Mutations in a nanobody designed against a bacterial NIPSNAP domain-containing protein

Target sequence: MDVQFGKLGAALEIIKEWGAEKKKSSGFAKSTGGVVYTGYIGVSAAHIVDEYVFNSLDEFEKALADMAQPQFKPFAERMAQVIIPGTQKWQIFKIIG

Starting nanobody sequence: QVQLVESGGGLVQAGGSLRLSCAASGRTLFIGLMGWFRQAQGKEREFVATIERFYGQTYYTNSVKGRFTISRDDATNTVYLQMNSLKPEDTAIYYCAAKLLGDYSYYGSASAYDYWGQGTQVTVSS

This is the structural model for those sequences.
Amino acid sequence: MDVQFGKLGAALEIIKEWGAEKKKSSGFAKSTGGVVYTGYIGVSAAHIVDEYVFNSLDEFEKALADMAQPQFKPFAERMAQVIIPGTQKWQIFKIIG
Amino acid sequence: QVQLVESGGGLVQAGGSLRLSCAASGRTLFIGLMGWFRQAQGKEREFVATIERFYGQTYYTNSVKGRFTISRDDATNTVYLQMNSLKPEDTAIYYCAAKLLGDYSYYGSASAYDYWGQGTQVTVSS
């Protein structure tokens, strides 16, 4: 996802707070994730990646379903104010080795 | 499999209102966008509105901004299109569409959407 000009710091703080709540009160606690990075070479510095690793697709599905819980809604609303619309991208990979 | 069922279409006088509903069923947890396209007789299917599941961001074609409002009920996997101040040019078959998690850059393109409803007719008389 891409962040509006001057909003990168705000976006990273929201992701940090949201990530802590995900680990505390959702199926994301079963993930090894919460790795956040931005673009460096060949990718915009305003591009944020939030990466999680799950042991199965079912664990990922349950974690996603938990995002409907009311404690997560304020984080999603705050992020929506700083993201450039239409830049969200989901990539799901299977780890082979 | 995802199934989409629209309801709420009908005949209405210009200046009136309608609310369309689209209920999603099946394996809905990987739906990322749900929205509406419309097709007037003799025209190509065109984007109307879509809503992003997790951030709640909404997107509208310019001709409906300020008149139409898209919303989502997470508990029922249902998307609504509130259509106010209807005009004769809003007459079309309205299709619900769903896109799985992925690249949202082409949210206004019908080819980006993975599942489609059967359509509901909206007719606006003068």

The site comprised a largely hydrophobic helical surface of the target, including W18, F60, L64 and M79, with acidic E61 at one side and a loop spanning I83 to I92. All structures and binding effects here were predicted by computer, and none was measured. Residues are numbered sequentially along each chain, without an antibody numbering scheme. Each mutant was compared with the parent sequence, the best nanobody up to that point.

F54W/G102V/Y104H altered CDR2 and CDR3. F54 had rested against target L64, M67 and W90, G102 had a backbone hydrogen bond with target W90, and Y104 had one with target Q88 while touching Q88 and W90. Predicted binding was far weaker. The mutant could not be placed reliably, and no single mutation could be blamed.

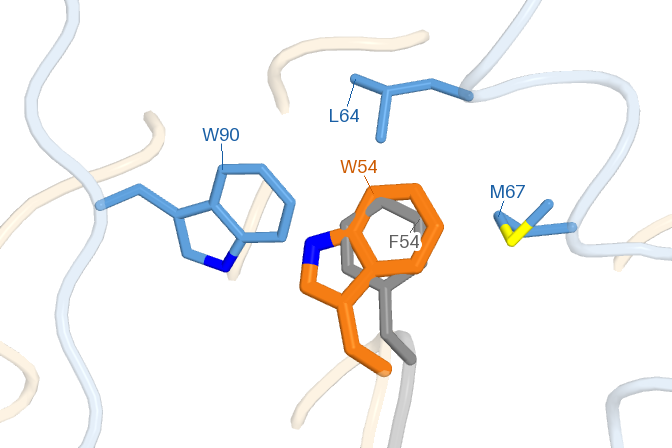
F54W beside target L64, M67 and W90, with the old side chain gray, the new one orange and target residues blue. In every panel, a dashed line is a polar contact in that particular model; a bond that most other predictions lack is treated as absent in the text.

L29Y replaced a CDR1 leucine lying against target E61 and A65. Predicted binding was about the same, and the parent stayed. Tyrosine kept those contacts, suggesting room for a ring, although binder Y104 lost its backbone bond to target Q88.

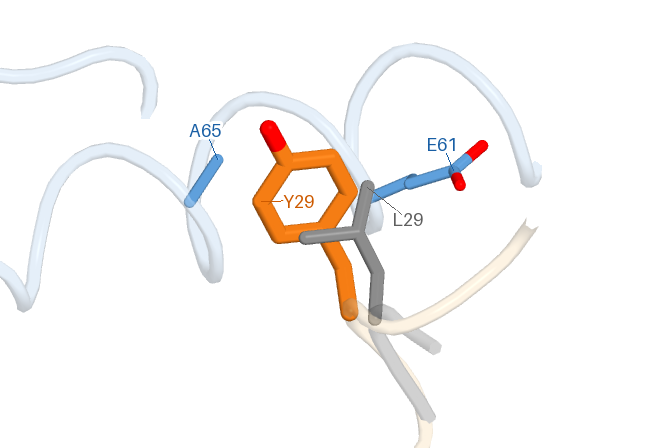
L29Y with target E61 and A65.

Y55L changed a CDR2 tyrosine nestled among target W18, A76, M79, I83 and Q88. Predicted binding was stronger, and this mutant became the parent. Leucine exchanged the I83 contact for A80, and binder E52 replaced Q57 as hydrogen-bond partner to target Q88. A compact aliphatic side chain probably suited this mostly nonpolar pocket better.

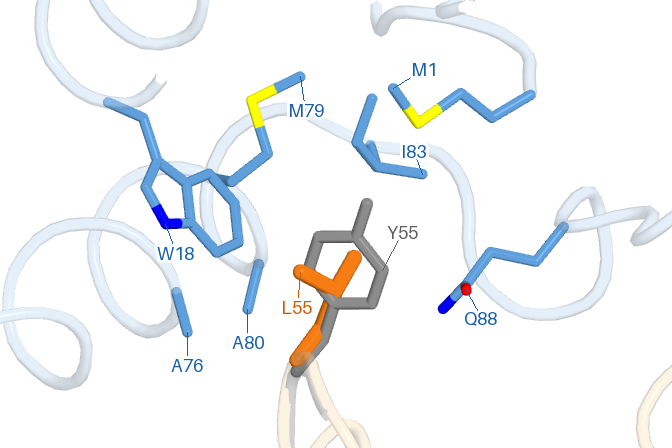
Y55L with target W18, A76, M79, A80, I83 and Q88.

E52L removed that CDR2 glutamate and its hydrogen bond to target Q88. Binding was predicted to be much weaker, with no dependable bound structure. Leucine cannot hydrogen-bond through its side chain and may have fitted poorly beside the glutamine's polar amide.

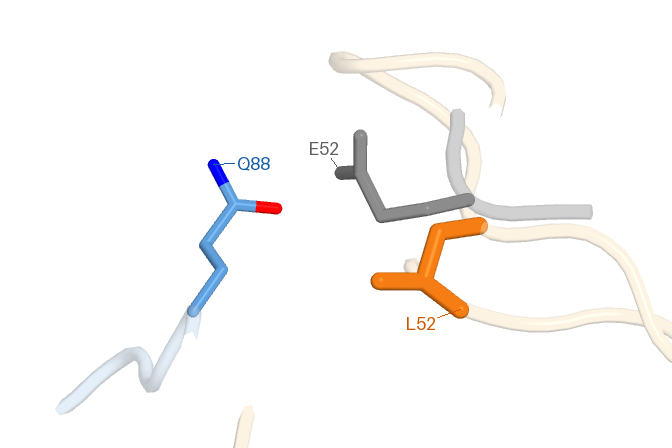
E52L beside target Q88.

G102K put lysine in place of the glycine whose backbone paired with target W90. Predicted binding fell sharply. No trustworthy complex emerged, but a long side chain may have been hard to accommodate where the two backbones met.

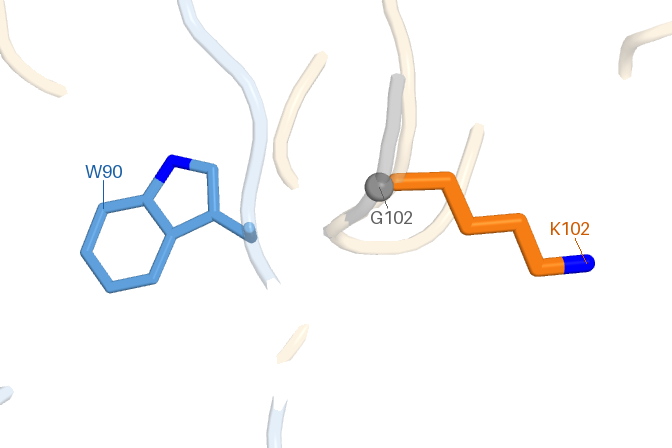
G102K beside target W90.

G102N placed a shorter, neutral side chain at the same W90-bonded position. Predicted binding was weaker. The backbone bond survived, but binder Q57 lost its hydrogen bonds to the backbone of target A80 and I83, so asparagine may have shifted how the nanobody sat.

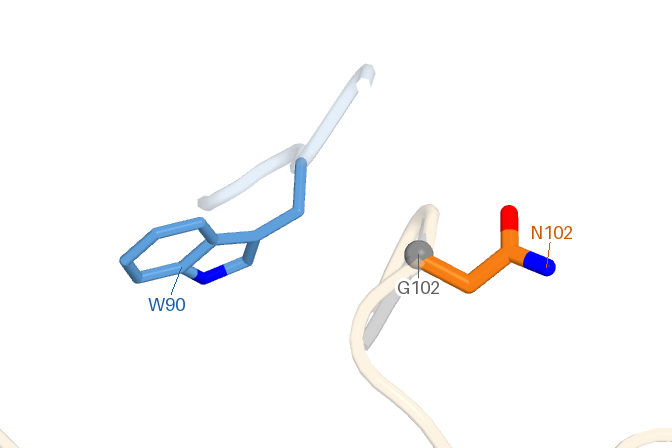
G102N with target W90.

Y104R replaced the CDR3 tyrosine that lay against target Q88 and W90 and bonded to the Q88 backbone. The prediction was for far weaker binding, with the nanobody's placement uncertain. A flexible, charged arginine probably could not reproduce the ring's broad contact with the loop.

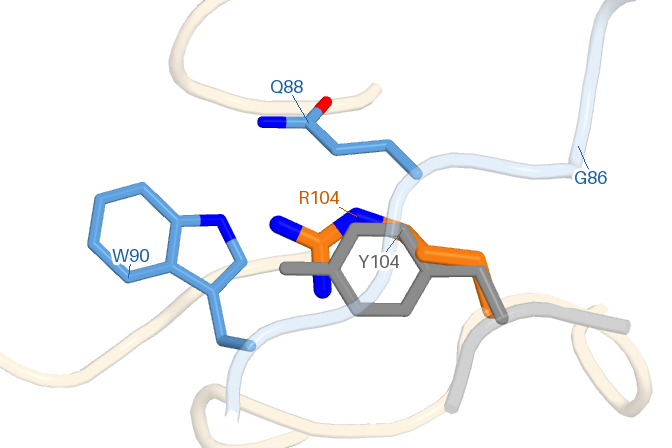
Y104R near target G86, Q88 and W90.

S105P changed a CDR3 serine that shared a backbone hydrogen bond with target G86. Predicted binding weakened. Proline made no lasting contact, binder E52 lost its bond to target Q88, and binder L55 and Q57 lost their hold on target A80. Proline's rigid ring and missing amide hydrogen likely disturbed the pairing of the loops.

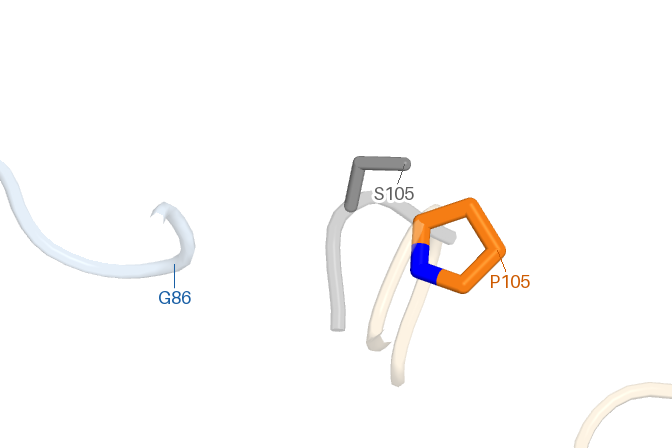
S105P with target G86.

L55F returned a ring to the position where leucine touched target W18, A76, M79, A80 and Q88. Predicted binding was much weaker. Phenylalanine reached target M1 and I83 but left A76 and A80, while binder E52 lost its bond to Q88 and Q57 its bonds to the target backbone. The ring may have displaced CDR2, consistent with leucine also outperforming tyrosine.

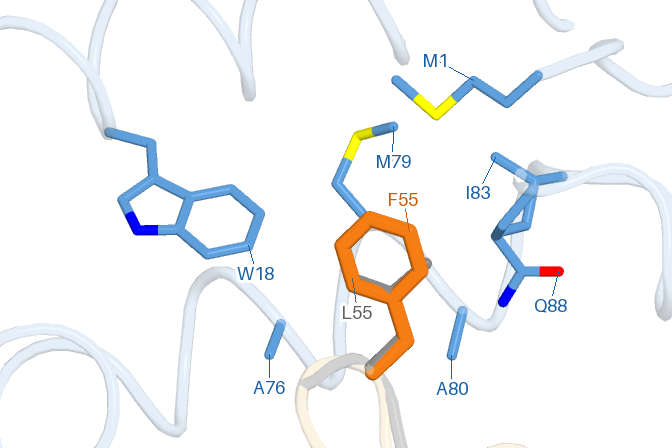
L55F with target M1, W18, A76, M79, A80, I83 and Q88.

E52S/G102W/Y107S changed residues that had bonded to target Q88, paired with target W90 and touched target G86, respectively. Binding was predicted to be far weaker, and no reliable arrangement was found. Crowding by tryptophan was plausible, but either serine could also have contributed.

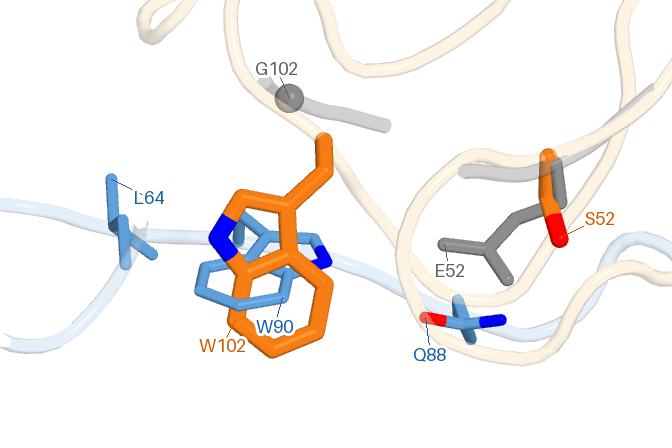
G102W and E52S near target L64, Q88 and W90, with the mutant laid onto the parent's pose.

F54H/Y59E/G102Q involved the F54 contact with target L64, M67 and W90, the backbone bond at 102, and CDR2 residue Y59, which lay against target P85 and G86 and hydrogen-bonded to the G86 backbone. Predicted binding dropped steeply, leaving the complex uncertain. Polar replacements may have suited the nonpolar surfaces poorly, though their effects could not be separated.

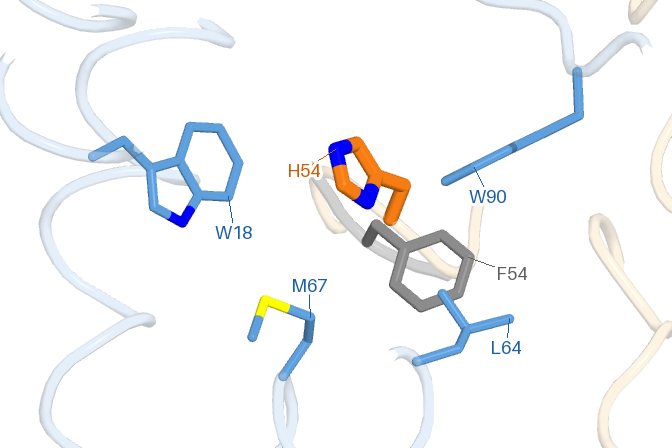
F54H with target W18, L64, M67 and W90.

R53L/Y59R/D103S replaced R53, which had no persistent contact, Y59 on target P85 and G86, and D103 beside target K89. Predicted binding was far weaker. L53 made no lasting contact either, R59 kept only P85, S103 still touched K89, and binder E52 left target Q88. Removing a negative charge near the lysine was one possible cause among several.

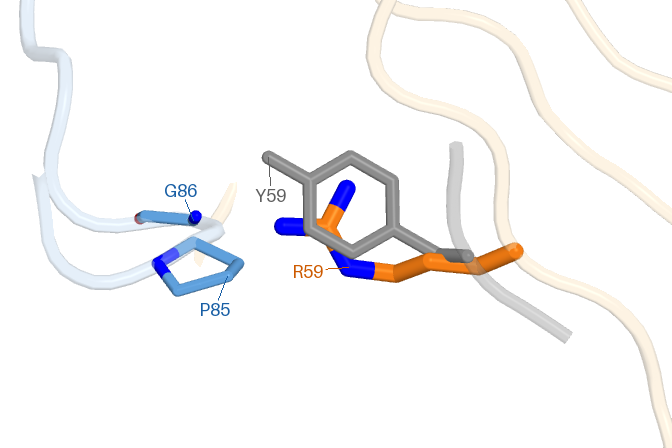
Y59R with target P85 and G86.

L29N put a small polar residue where leucine had touched target E61 and A65. Predicted binding was stronger, and the mutation was carried forward. Asparagine gave up A65 but hydrogen-bonded to E61, and binder L55 gained contact with target I83. The amide probably complemented the glutamate better than leucine or tyrosine had.

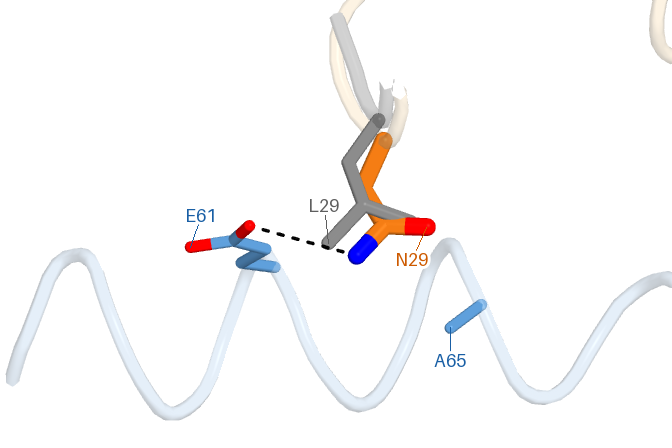
L29N with target E61 and A65.

Y59M/G102S/G108R changed the tyrosine on target P85 and G86, the glycine paired with target W90, and a CDR3 glycine without steady contacts. Binding was predicted to be stronger, making this the new parent. M59 kept only P85, S102 preserved the backbone bond, and R108 found no lasting partner. Binder Q57 took over target Q88 from E52, L55 moved off Q88, and Y104 gained target G86. The contacts did not reveal which mutation helped.

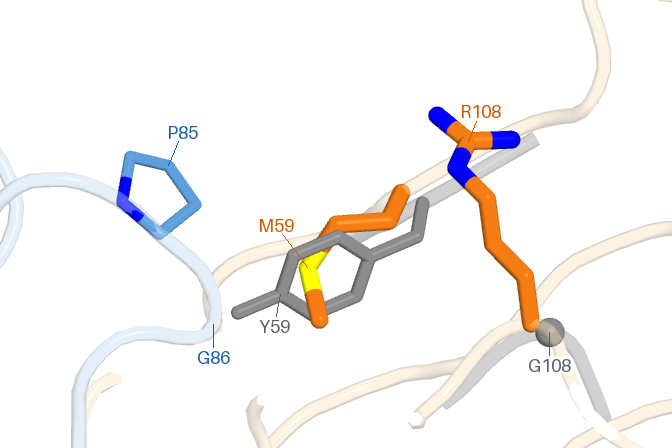
Y59M and G108R, with target P85 and G86.

N29H/R53S/L55F replaced the asparagine bonded to target E61, an arginine grazing target L64 and A65, and the leucine among target W18, M79, A80 and I83. Predicted binding was much weaker. H29 kept the hydrogen bond and added A65, S53 had no stable contact, and F55 added target M1 and Q88. Phenylalanine was the likeliest cause, given its earlier effect alone.

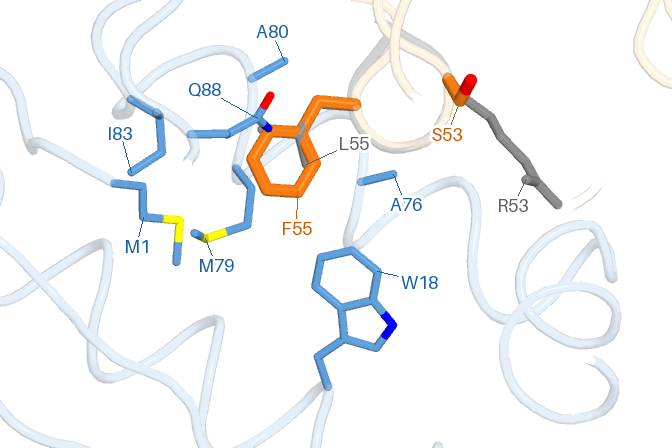
L55F and R53S, with target W18, M79, A80 and I83 among the residues drawn.

R27I removed a CDR1 salt bridge to target E61. Predicted binding was essentially unchanged, and the parent was retained. Isoleucine made no sustained contact, and target Q88 switched from binder Q57 back to E52. The salt bridge apparently added little, perhaps because binder N29 also engaged E61.

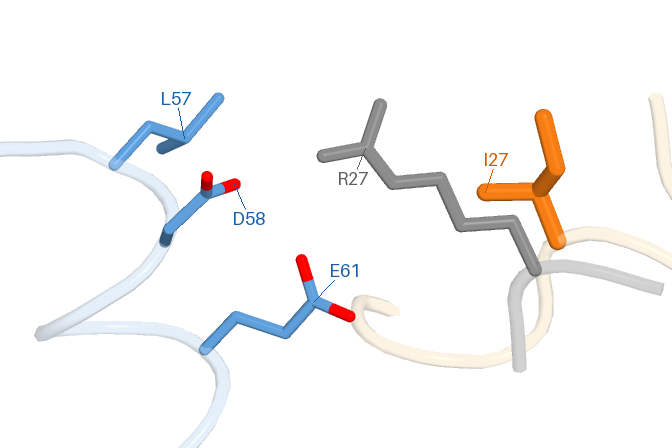
R27I near target L57, D58 and E61.

S102R enlarged the serine whose backbone paired with target W90. Predicted binding was weaker. The bond persisted, so the contacts did not explain the decline, though it agreed with a preference for small residues here.

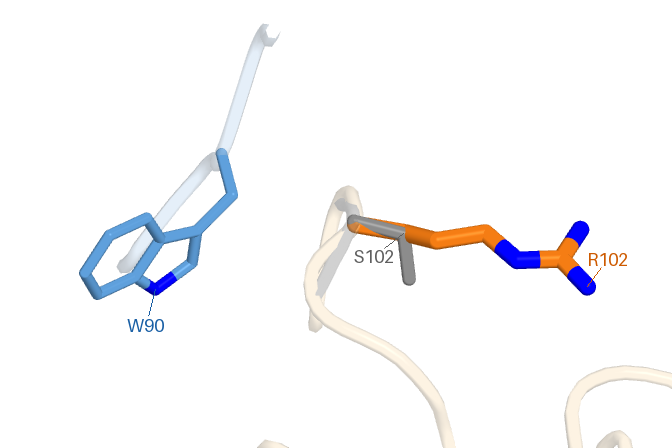
S102R with target W90.

R27K/S102Y/Y104K changed the arginine bridging to target E61, the serine paired with target W90, and the tyrosine on target G86, Q88 and W90. Predicted binding was far weaker. Neither lysine held a contact, and Y102 only brushed target W90 and I92. Both CDR3 backbone bonds at these positions were gone, probably the main damage, though no mutation was isolated.

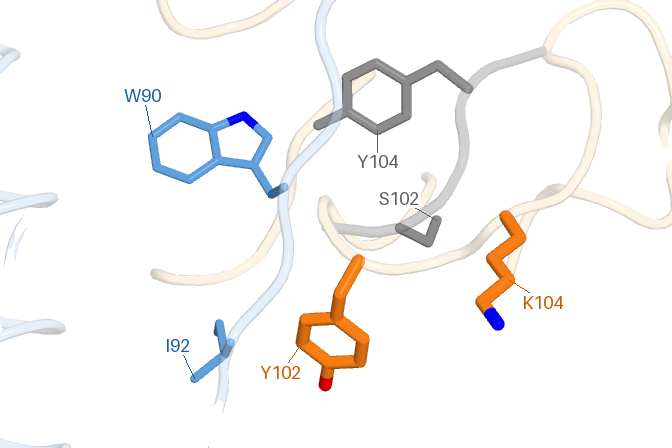
Y104K and S102Y near target W90 and I92, with the parent laid onto the mutant's pose.

The best design overall was L29N/Y55L/Y59M/G102S/G108R. Its predicted binding was far stronger than the starting nanobody's, and its interface was modelled with confidence.

Final nanobody sequence: QVQLVESGGGLVQAGGSLRLSCAASGRTNFIGLMGWFRQAQGKEREFVATIERFLGQTMYTNSVKGRFTISRDDATNTVYLQMNSLKPEDTAIYYCAAKLLSDYSYYRSASAYDYWGQGTQVTVSS

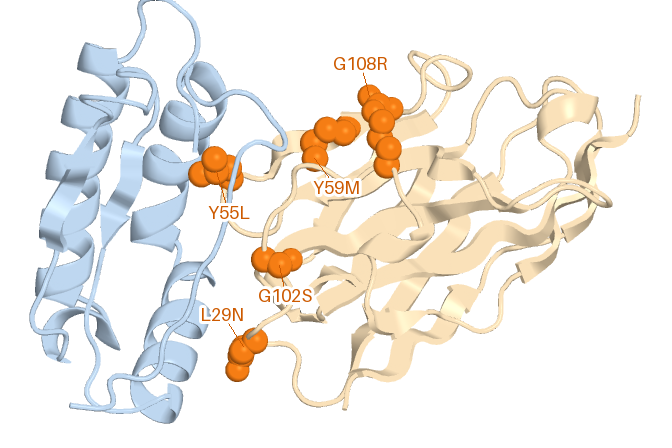
The final complex, with the target pale blue, the nanobody pale orange and side chains differing from the start as orange spheres.

The predictions favored a binder that covered the target's helices with hydrophobic side chains and followed its loop with backbone hydrogen bonds. Binder F30 lay on target L57, F60, E61 and L64, and F54 on L64, M67 and W90, though neither was tested alone. The target pocket around W18 and M79 preferred leucine at 55 to either ring tried. Target E61 favored asparagine at 29, while the salt bridge from 27 appeared dispensable. Along the loop, the favored arrangement was glycine or serine at 102 pairing with target W90, tyrosine at 104 against Q88 and W90, and polar E52 and Q57 within reach of Q88. The predictions argued against larger residues at 102, phenylalanine at 55, leucine at 52, a basic residue at 104 and proline at 105.